# Shaping a nanobody against a bacterial copper chaperone

The target is a bacterial copper chaperone, a kind of protein that carries copper ions to their destinations in the cell. The site is a largely helical surface with adjoining loops, and the binder is a 115-residue nanobody. All structures and outcomes here come from computation, not from measurement.

Target sequence: MLTLKVDGMSCNHCVETITKAIHTVDAEAGVQVDLGQGLVNVKSHAASESIKSAISDSGFDVVNAVTSAMH

Starting nanobody: QVQLVESGGGLVQAGGSLRLSCAASGFTSSRGVYAWYRQAPGKEREWVAAITSSRGYTKYADSVKGRFTISRDNAKNTVYLQMNSLKPEDTAVYYCYVLRFDEYWGQGTQVTVSA

A model of the two together, with the target as the first chain:
């Protein structure tokens, strides 16, 4: 489980874009987005750097990996 | 106006090669998640390969790994798919895809591989 803090997520369209970005590099990834906390939880076999790169290139800012705010 | 235009498709014998190009225009930036998808008649569209623009991370479907190579030319805002060792099962319409805030699809280019 990879948990990322992502800036720039303000609406439901952002959830769709981030989910599509991750699925473009790993179609079988589990993705859950928490808009309120700005968190993206990813269950994927892909390297974490490819996941971060996909989110970043789709138009969002990956700030860091976060461990404690998964609720 | 944003546009994706694919080219390079055609008819080729099994074992042959083709290089697809996808020219992106109307974007303010070349950043994005770029991919190729394909759809054979009567089948669902399937993912083929992807590349991230900034770091250049690539991923391939198992069915094409080792035969296909995705690449980009940032200066031309163009993505390529080099297809080698083509098989009849690679026959499909190939679609260019870009994700940057919104998703964008090309109209597709036909690739036909004869036995």
């Amino acid at each position: 489980m990879l948990t990322l803090k992502v800036d720039g997520m303000s609406c439901n369209h952002c959830v769709e874009t981030i989910t599509k970005a991750i699925h473009t590099v790993d179609a079988e990834a589990g993705v859950q987005v928490d808009l309120g906390q700005g968190l993206v939880n990813v269950k994927s076999h892909a390297a974490s750097e490819s996941i971060k790169s996909a989110i970043s290139d789709s138009g969002f800012d990956v700030v860091n990996a976060v461990t404690s705010a998964m609720h | 106006q944003v546009q994706l235009v694919e080219s390079g498709g055609g008819l080729v014998q099994a074992g042959g090669s083709l290089r697809l190009s996808c020219a992106a225009s109307g974007f303010t930036s070349s950043r994005g998640v770029y991919a190729w998808y394909r759809q054979a008649p009567g089948k669902e569209r399937e993912w083929v390969a992807a590349i991230t623009s900034s770091r250049g991370y690539t991923k391939y479907a198992d069915s094409v790994k080792g035969r296909f190579t995705i690449s980009r030319d940032n200066a031309k805002n163009t993505v390529y798919l080099q297809m080698n060792s083509l098989k009849p099962e690679d026959t499909a319409v190939y679609y260019c895809y870009v994700l940057r805030f919104d998703e964008y699809w090309g109209q597709g280019t036909q690739v036909t591989v004869s036995a």

Numbering runs sequentially along each chain rather than following an antibody scheme. At the start, the binder's CDR1 and CDR2 loops meet around target Asp57, while CDR3 reaches from target His13 and Lys20 to Ser58. Each trial alters the working design, the best so far, and substitutions carry forward only where stated.

## Trial 1: p.Ser54Asp, p.Leu99Arg, p.Phe101Met, p.Asp102Asn

Do these substitutions impair binding to the target?

Prediction: Yes, severely.

No reliable complex emerges. Binder Ser54 donates hydrogen bonds to target Asp57, which an aspartate might repel. Binder Leu99 lies against target Ala21 and Lys20, a potentially awkward place for arginine. Neither suspicion is tested alone.

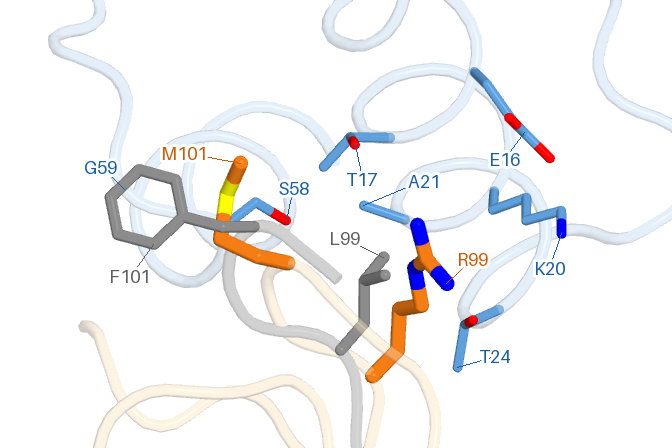
Binder p.Leu99Arg and p.Phe101Met near target Thr17, Lys20, Ala21 and Ser58, with old side chains gray, new ones orange and target residues blue. The close-ups each come from a single predicted structure, whose polar contacts are dashed; the description keeps to bonds found in a majority of the models.

## Trial 2: p.Gly32Arg

True or false: this variant binds less tightly than the working design.

Prediction: False; it binds more tightly.

Either residue at this CDR1 position makes a backbone hydrogen bond with target Asp57. Elsewhere, binder Val33 gains contact with target Asp57, and binder Arg100 with target Gly59. Perhaps replacing flexible glycine steadies the loop. Arg32 enters the working design.

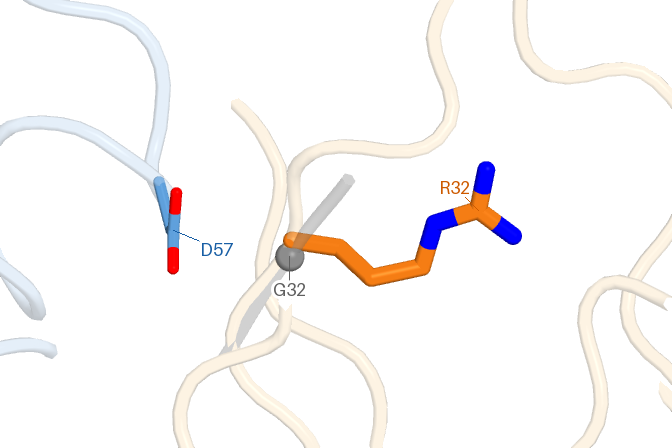
Binder p.Gly32Arg beside target Asp57.

## Trial 3: p.Arg55Tyr, p.Tyr97Asp

Tighter or looser binding after this pair?

Prediction: Much looser.

Binder Arg55 forms a salt bridge with target Glu49, which tyrosine cannot reproduce, while binder Tyr97 only grazes target Lys20 and Thr24. The variant's placement is too uncertain to blame either change.

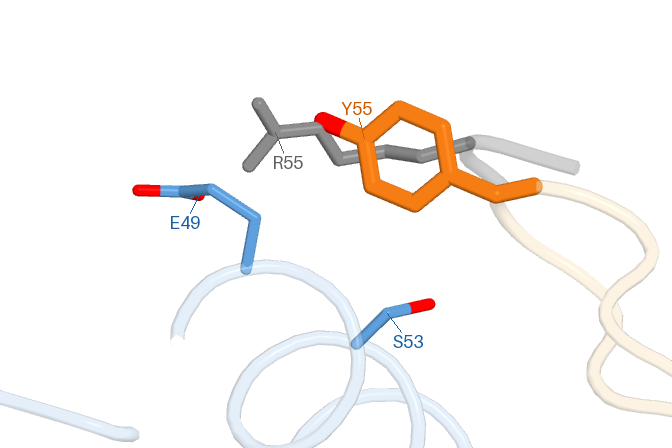
Binder p.Arg55Tyr near target Glu49 and Ser53.

## Trial 4: p.Arg32Tyr, p.Ala35Ile, p.Ser53Tyr, p.Arg100Lys

Gain, loss or no change from these substitutions?

Prediction: A large loss.

In the working design, binder Arg32, Ser53 and Arg100 all hydrogen-bond to target Asp57. A bulky tyrosine replacing the small serine could crowd that cluster, but there is no dependable structure to check.

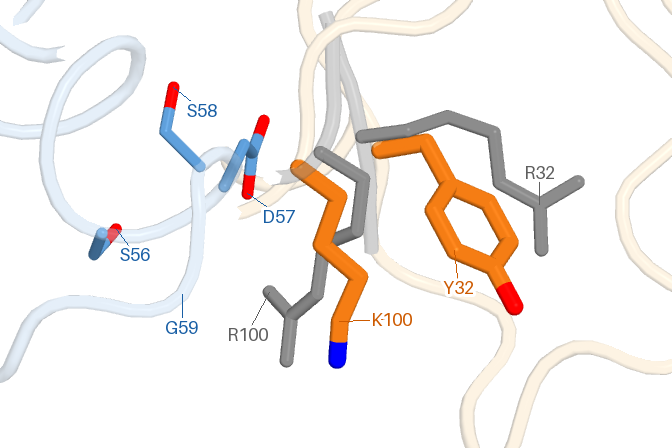
Binder p.Arg100Lys and p.Arg32Tyr around target Ser56, Asp57, Ser58 and Gly59.

## Trial 5: p.Arg32Asn, p.Thr52Ser, p.Ser53Asn, p.Phe101Met

Would these tighten or loosen the grip on the target?

Prediction: Loosen it greatly.

The variant finds no convincing position. Three substitutions fall around target Ser53, Ala54 and Asp57, possibly disturbing their fit with CDR1 and CDR2. Binder Phe101 bonds through its backbone, which methionine could in principle preserve.

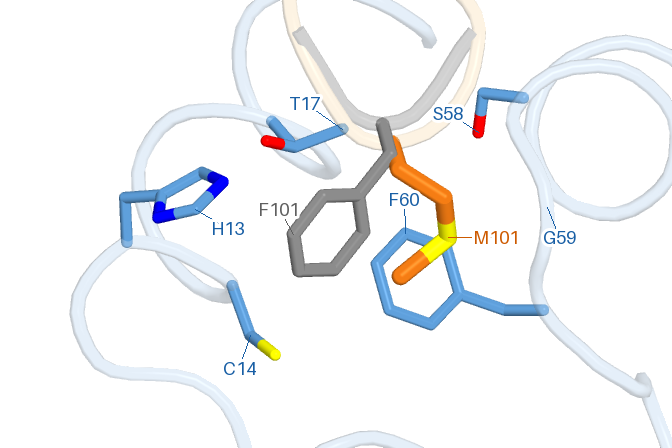
Binder p.Phe101Met near target His13, Thr17, Ser58 and Gly59.

## Trial 6: p.Glu103Trp

What's the likely effect of this substitution?

Prediction: No real change in binding.

Binder Glu103, in CDR3, forms a salt bridge with target Lys20. Tryptophan instead spreads over target His13, Glu16 and Lys20, so broader packing may offset the lost charge pair. The working design keeps glutamate.

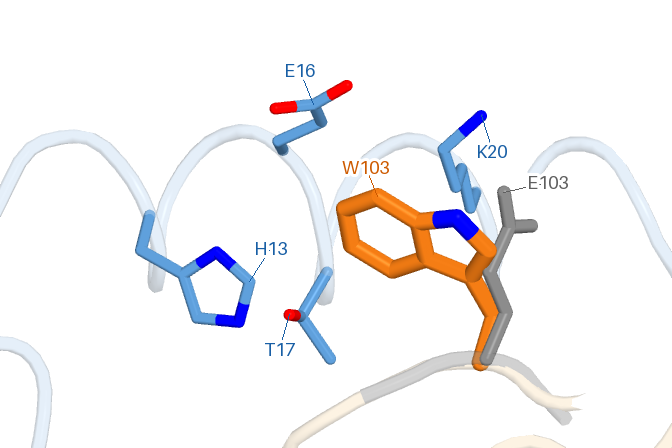
Binder p.Glu103Trp near target His13, Glu16, Thr17 and Lys20.

## Trial 7: p.Arg32Gly, p.Tyr57Thr

Does this pair weaken binding?

Prediction: Yes, it does.

Binder Tyr57 covers target Glu49, Ser50 and Ser53, whereas the smaller threonine reaches only Ser50. Binder Gly32 and Arg100 also lose their hydrogen bonds to target Asp57. Either substitution, or both, may be responsible.

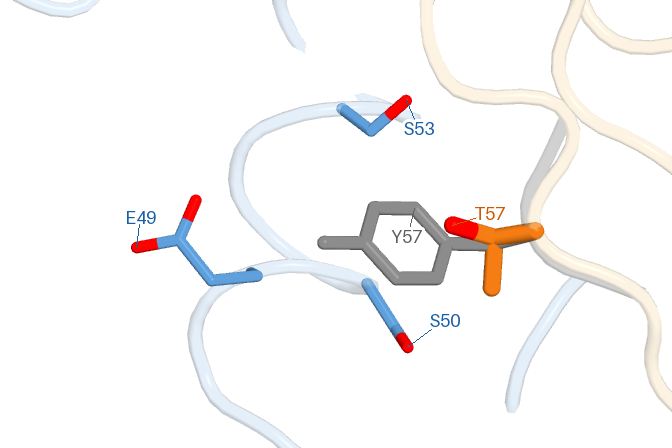
Binder p.Tyr57Thr beside target Glu49, Ser50 and Ser53.

## Trial 8: p.Thr52Ser, p.Tyr97Lys

True or false: this variant holds the target less tightly than the working design.

Prediction: True, by a wide margin.

No trustworthy complex forms. Binder Thr52 rests on target Ser53 and Ala54, and serine lacks its methyl group. Binder Lys97 would bring a like charge near target Lys20. Both explanations are conjecture.

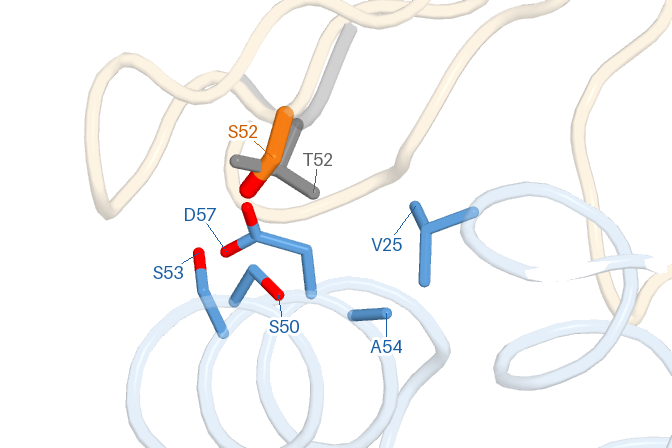
Binder p.Thr52Ser, overlaid on the earlier design's pose, near target Ser53, Ala54 and Asp57.

## Trial 9: p.Leu99Val, p.Phe101Asn

Tighter or looser binding after these CDR3 substitutions?

Prediction: Tighter.

Binder Leu99 touches target Thr17, Lys20, Ala21 and Ser58; valine keeps only Ala21. Binder Asn101 retains the backbone bonds to target His13, Thr17 and Ser58. Binder Tyr97 gains packing on target Thr24, and binder Arg100 on target Ser58, although the salt bridge to target Glu49 and a hydrogen bond to His13 disappear. Smaller side chains may let the loop settle better. Both substitutions carry forward.

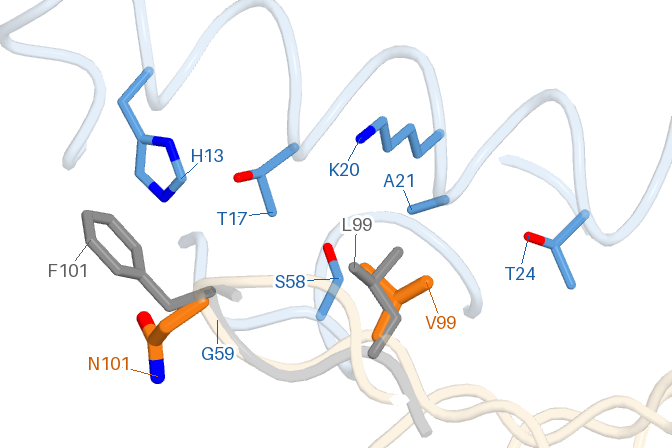
Binder p.Phe101Asn and p.Leu99Val near target His13, Thr17, Ala21 and Ser58.

## Trial 10: p.Arg100Lys

Gain, loss or no change here?

Prediction: Essentially no change.

Lysine keeps the packing against target Ser58 and Gly59 but loses arginine's hydrogen bond to the target Asp57 backbone. Binder Arg55 regains its salt bridge with target Glu49, possibly compensating. Arg100 stays.

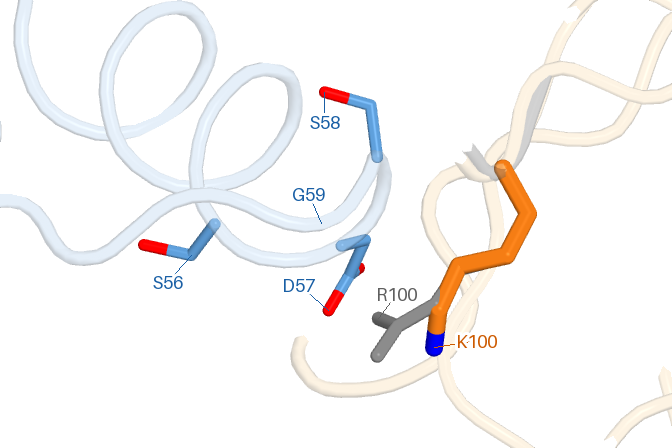
Binder p.Arg100Lys beside target Asp57, Ser58 and Gly59.

## Trial 11: p.Thr52Val, p.Ser54Leu, p.Tyr57Ser, p.Arg100Lys

Would these strengthen or loosen the grip?

Prediction: Loosen it sharply.

Binder Val52 still contacts target Ser53 and Ala54, while binder Ser57 trades broad packing for a hydrogen bond to target Ser50. Binder positions 32, 54 and 100 all lose their bonds to target Asp57. Lys100 alone is tolerated, which points toward the CDR2 changes.

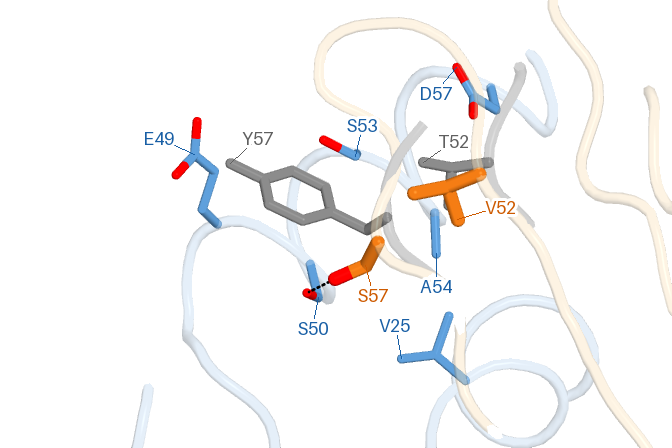
Binder p.Thr52Val and p.Tyr57Ser near target Glu49, Ser50, Ser53 and Ala54.

## Trial 12: p.Val33Ile, p.Thr52Asn, p.Ser54Gly, p.Tyr57Ser

What's the likely effect of this combination?

Prediction: A large loss in binding.

Binder Val33 and Thr52 both sit against target Ala54, where longer side chains might fit differently. The other substitutions remove binder Ser54's hydroxyl and Tyr57's ring. Without a credible complex, the cause remains open.

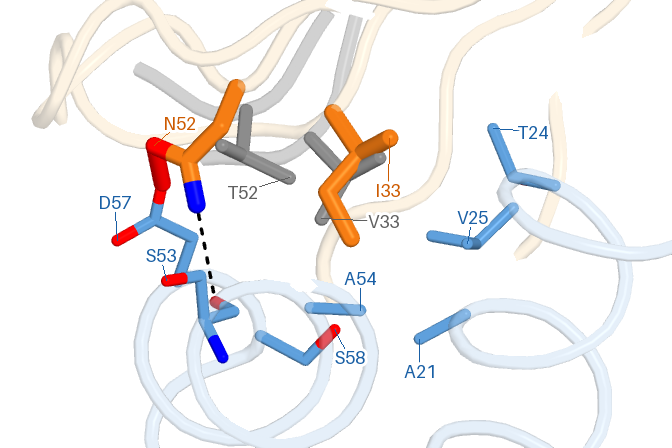
Binder p.Val33Ile and p.Thr52Asn near target Thr24, Ala54 and Asp57.

## Trial 13: p.Thr52Ile, p.Lys59Tyr, p.Asp102Tyr, p.Glu103Trp

Do these substitutions impair binding?

Prediction: No, they improve it.

Binder Ile52 gives up threonine's hydrogen bond but extends its packing to target Val25 and Asp57. Binder Tyr59 lies against Val25, which lysine only brushes, and hydrogen-bonds to target Ser50. Binder Tyr102 keeps contact with target His13, and Trp103 replaces its salt bridge with packing across target His13, Glu16, Thr17 and Lys20.

Greater nonpolar coverage plausibly outweighs the losses, which include binder Asn101's bonds to target His13 and Thr17. No single substitution earns the credit, and all four carry forward.

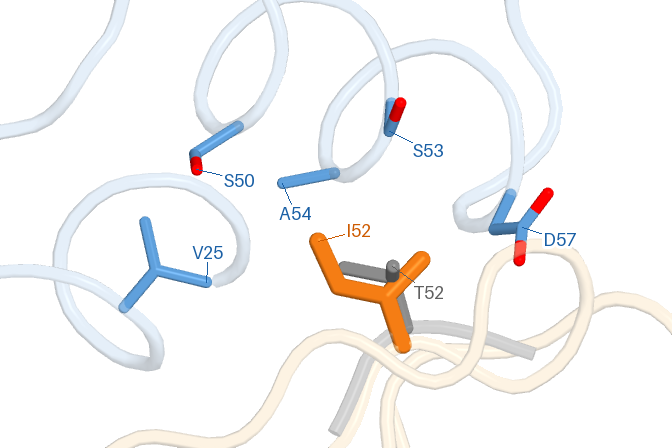
Binder p.Thr52Ile among target Val25, Ser53, Ala54 and Asp57.

## Trial 14: p.Tyr34Leu, p.Ser54Asn, p.Tyr57Asn, p.Tyr102Ser

True or false: this variant binds more weakly than the working design.

Prediction: True, far more weakly.

The binder cannot be placed reliably. It loses rings that cover target Glu49, Ser53 and His13, along with a serine bonded to target Asp57. Any of these losses could contribute.

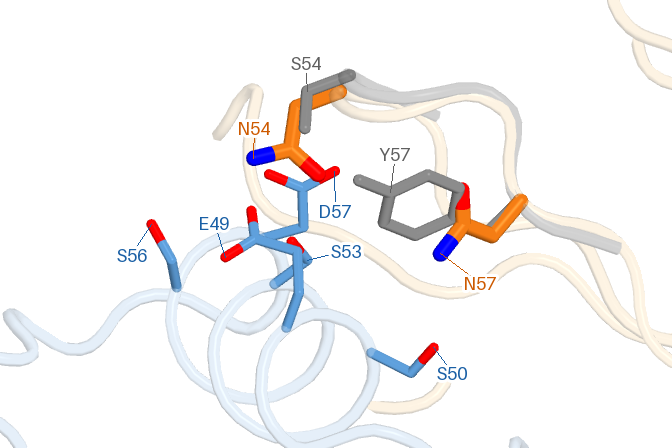
Binder p.Tyr57Asn and p.Ser54Asn, overlaid on the earlier design's pose, near target Glu49, Ser53 and Asp57.

## Trial 15: p.Tyr97Asp

Tighter or looser binding after this substitution?

Prediction: Much looser.

Binder Tyr97 scarcely meets the target, whereas aspartate forms a salt bridge with target Lys20. Yet distant contacts vanish: binder Arg31 with target Ser56, Ile52 with Val25, and a Ser53 hydrogen bond with Asp57. Tyrosine may support the binder's shape, which would also fit the losses in trials 3 and 8.

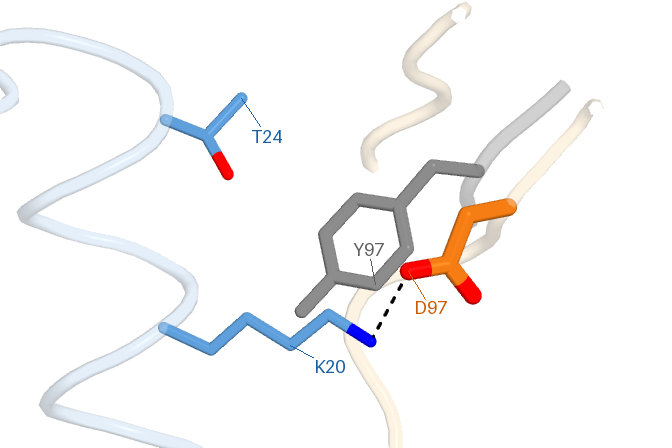
Binder p.Tyr97Asp near target Lys20 and Thr24.

## Trial 16: p.Arg55Ile

Gain, loss or no change from this CDR2 substitution?

Prediction: No appreciable change.

Isoleucine exchanges the salt bridge with target Glu49 for packing on target Ser53, a contact that binder Tyr57 loses. The bridge appears dispensable, though the working design keeps Arg55.

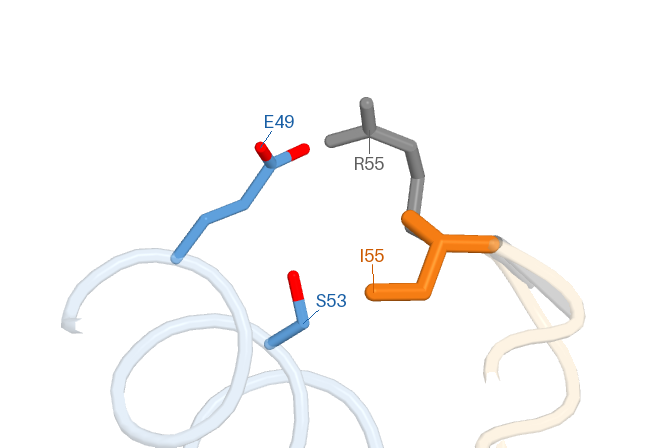
Binder p.Arg55Ile beside target Glu49 and Ser53.

## What this target wants

The best design is that of trial 13, with a confidently modelled interface and far better predicted binding than the start. It carries p.Gly32Arg, p.Thr52Ile, p.Lys59Tyr, p.Leu99Val, p.Phe101Asn, p.Asp102Tyr and p.Glu103Trp.

Final nanobody: QVQLVESGGGLVQAGGSLRLSCAASGFTSSRRVYAWYRQAPGKEREWVAAIISSRGYTYYADSVKGRFTISRDNAKNTVYLQMNSLKPEDTAVYYCYVVRNYWYWGQGTQVTVSA

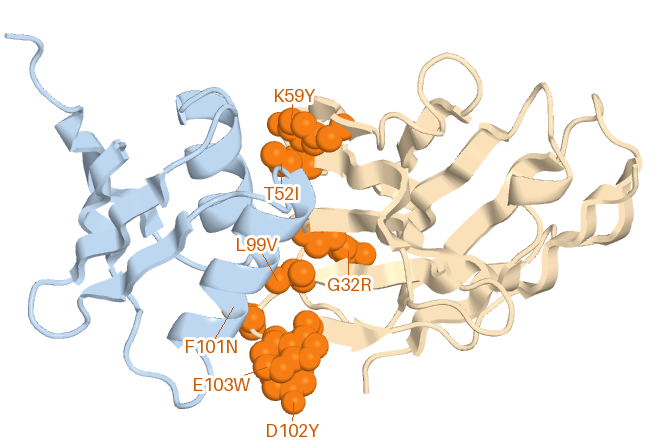
The final complex, with the target pale blue, the binder pale orange and side chains that differ from the start as orange spheres.

The predictions favor surrounding target Asp57 with polar partners: binder Arg31, the Arg32 backbone, and small serines at 53 and 54. Beside them, they favor nonpolar Val33 and Ile52 against the target's Thr24, Val25 and Ala54 patch, with tyrosines at binder 57 and 59 along the helix bearing target Ser50.

In CDR3, they favor compact Val99 over target Ala21, Asn101 bonded through its backbone to target Ser58, and aromatics at 102 and 103 over target His13. Binder 100 accepts arginine or lysine, and the salt bridges from 55 and 103 seem optional.

The predictions argue against replacing binder Tyr97 with a charged residue, even to gain a salt bridge. They also discourage changing binder Ser53 or Ser54 or shrinking Tyr57, although those warnings rest on combined substitutions.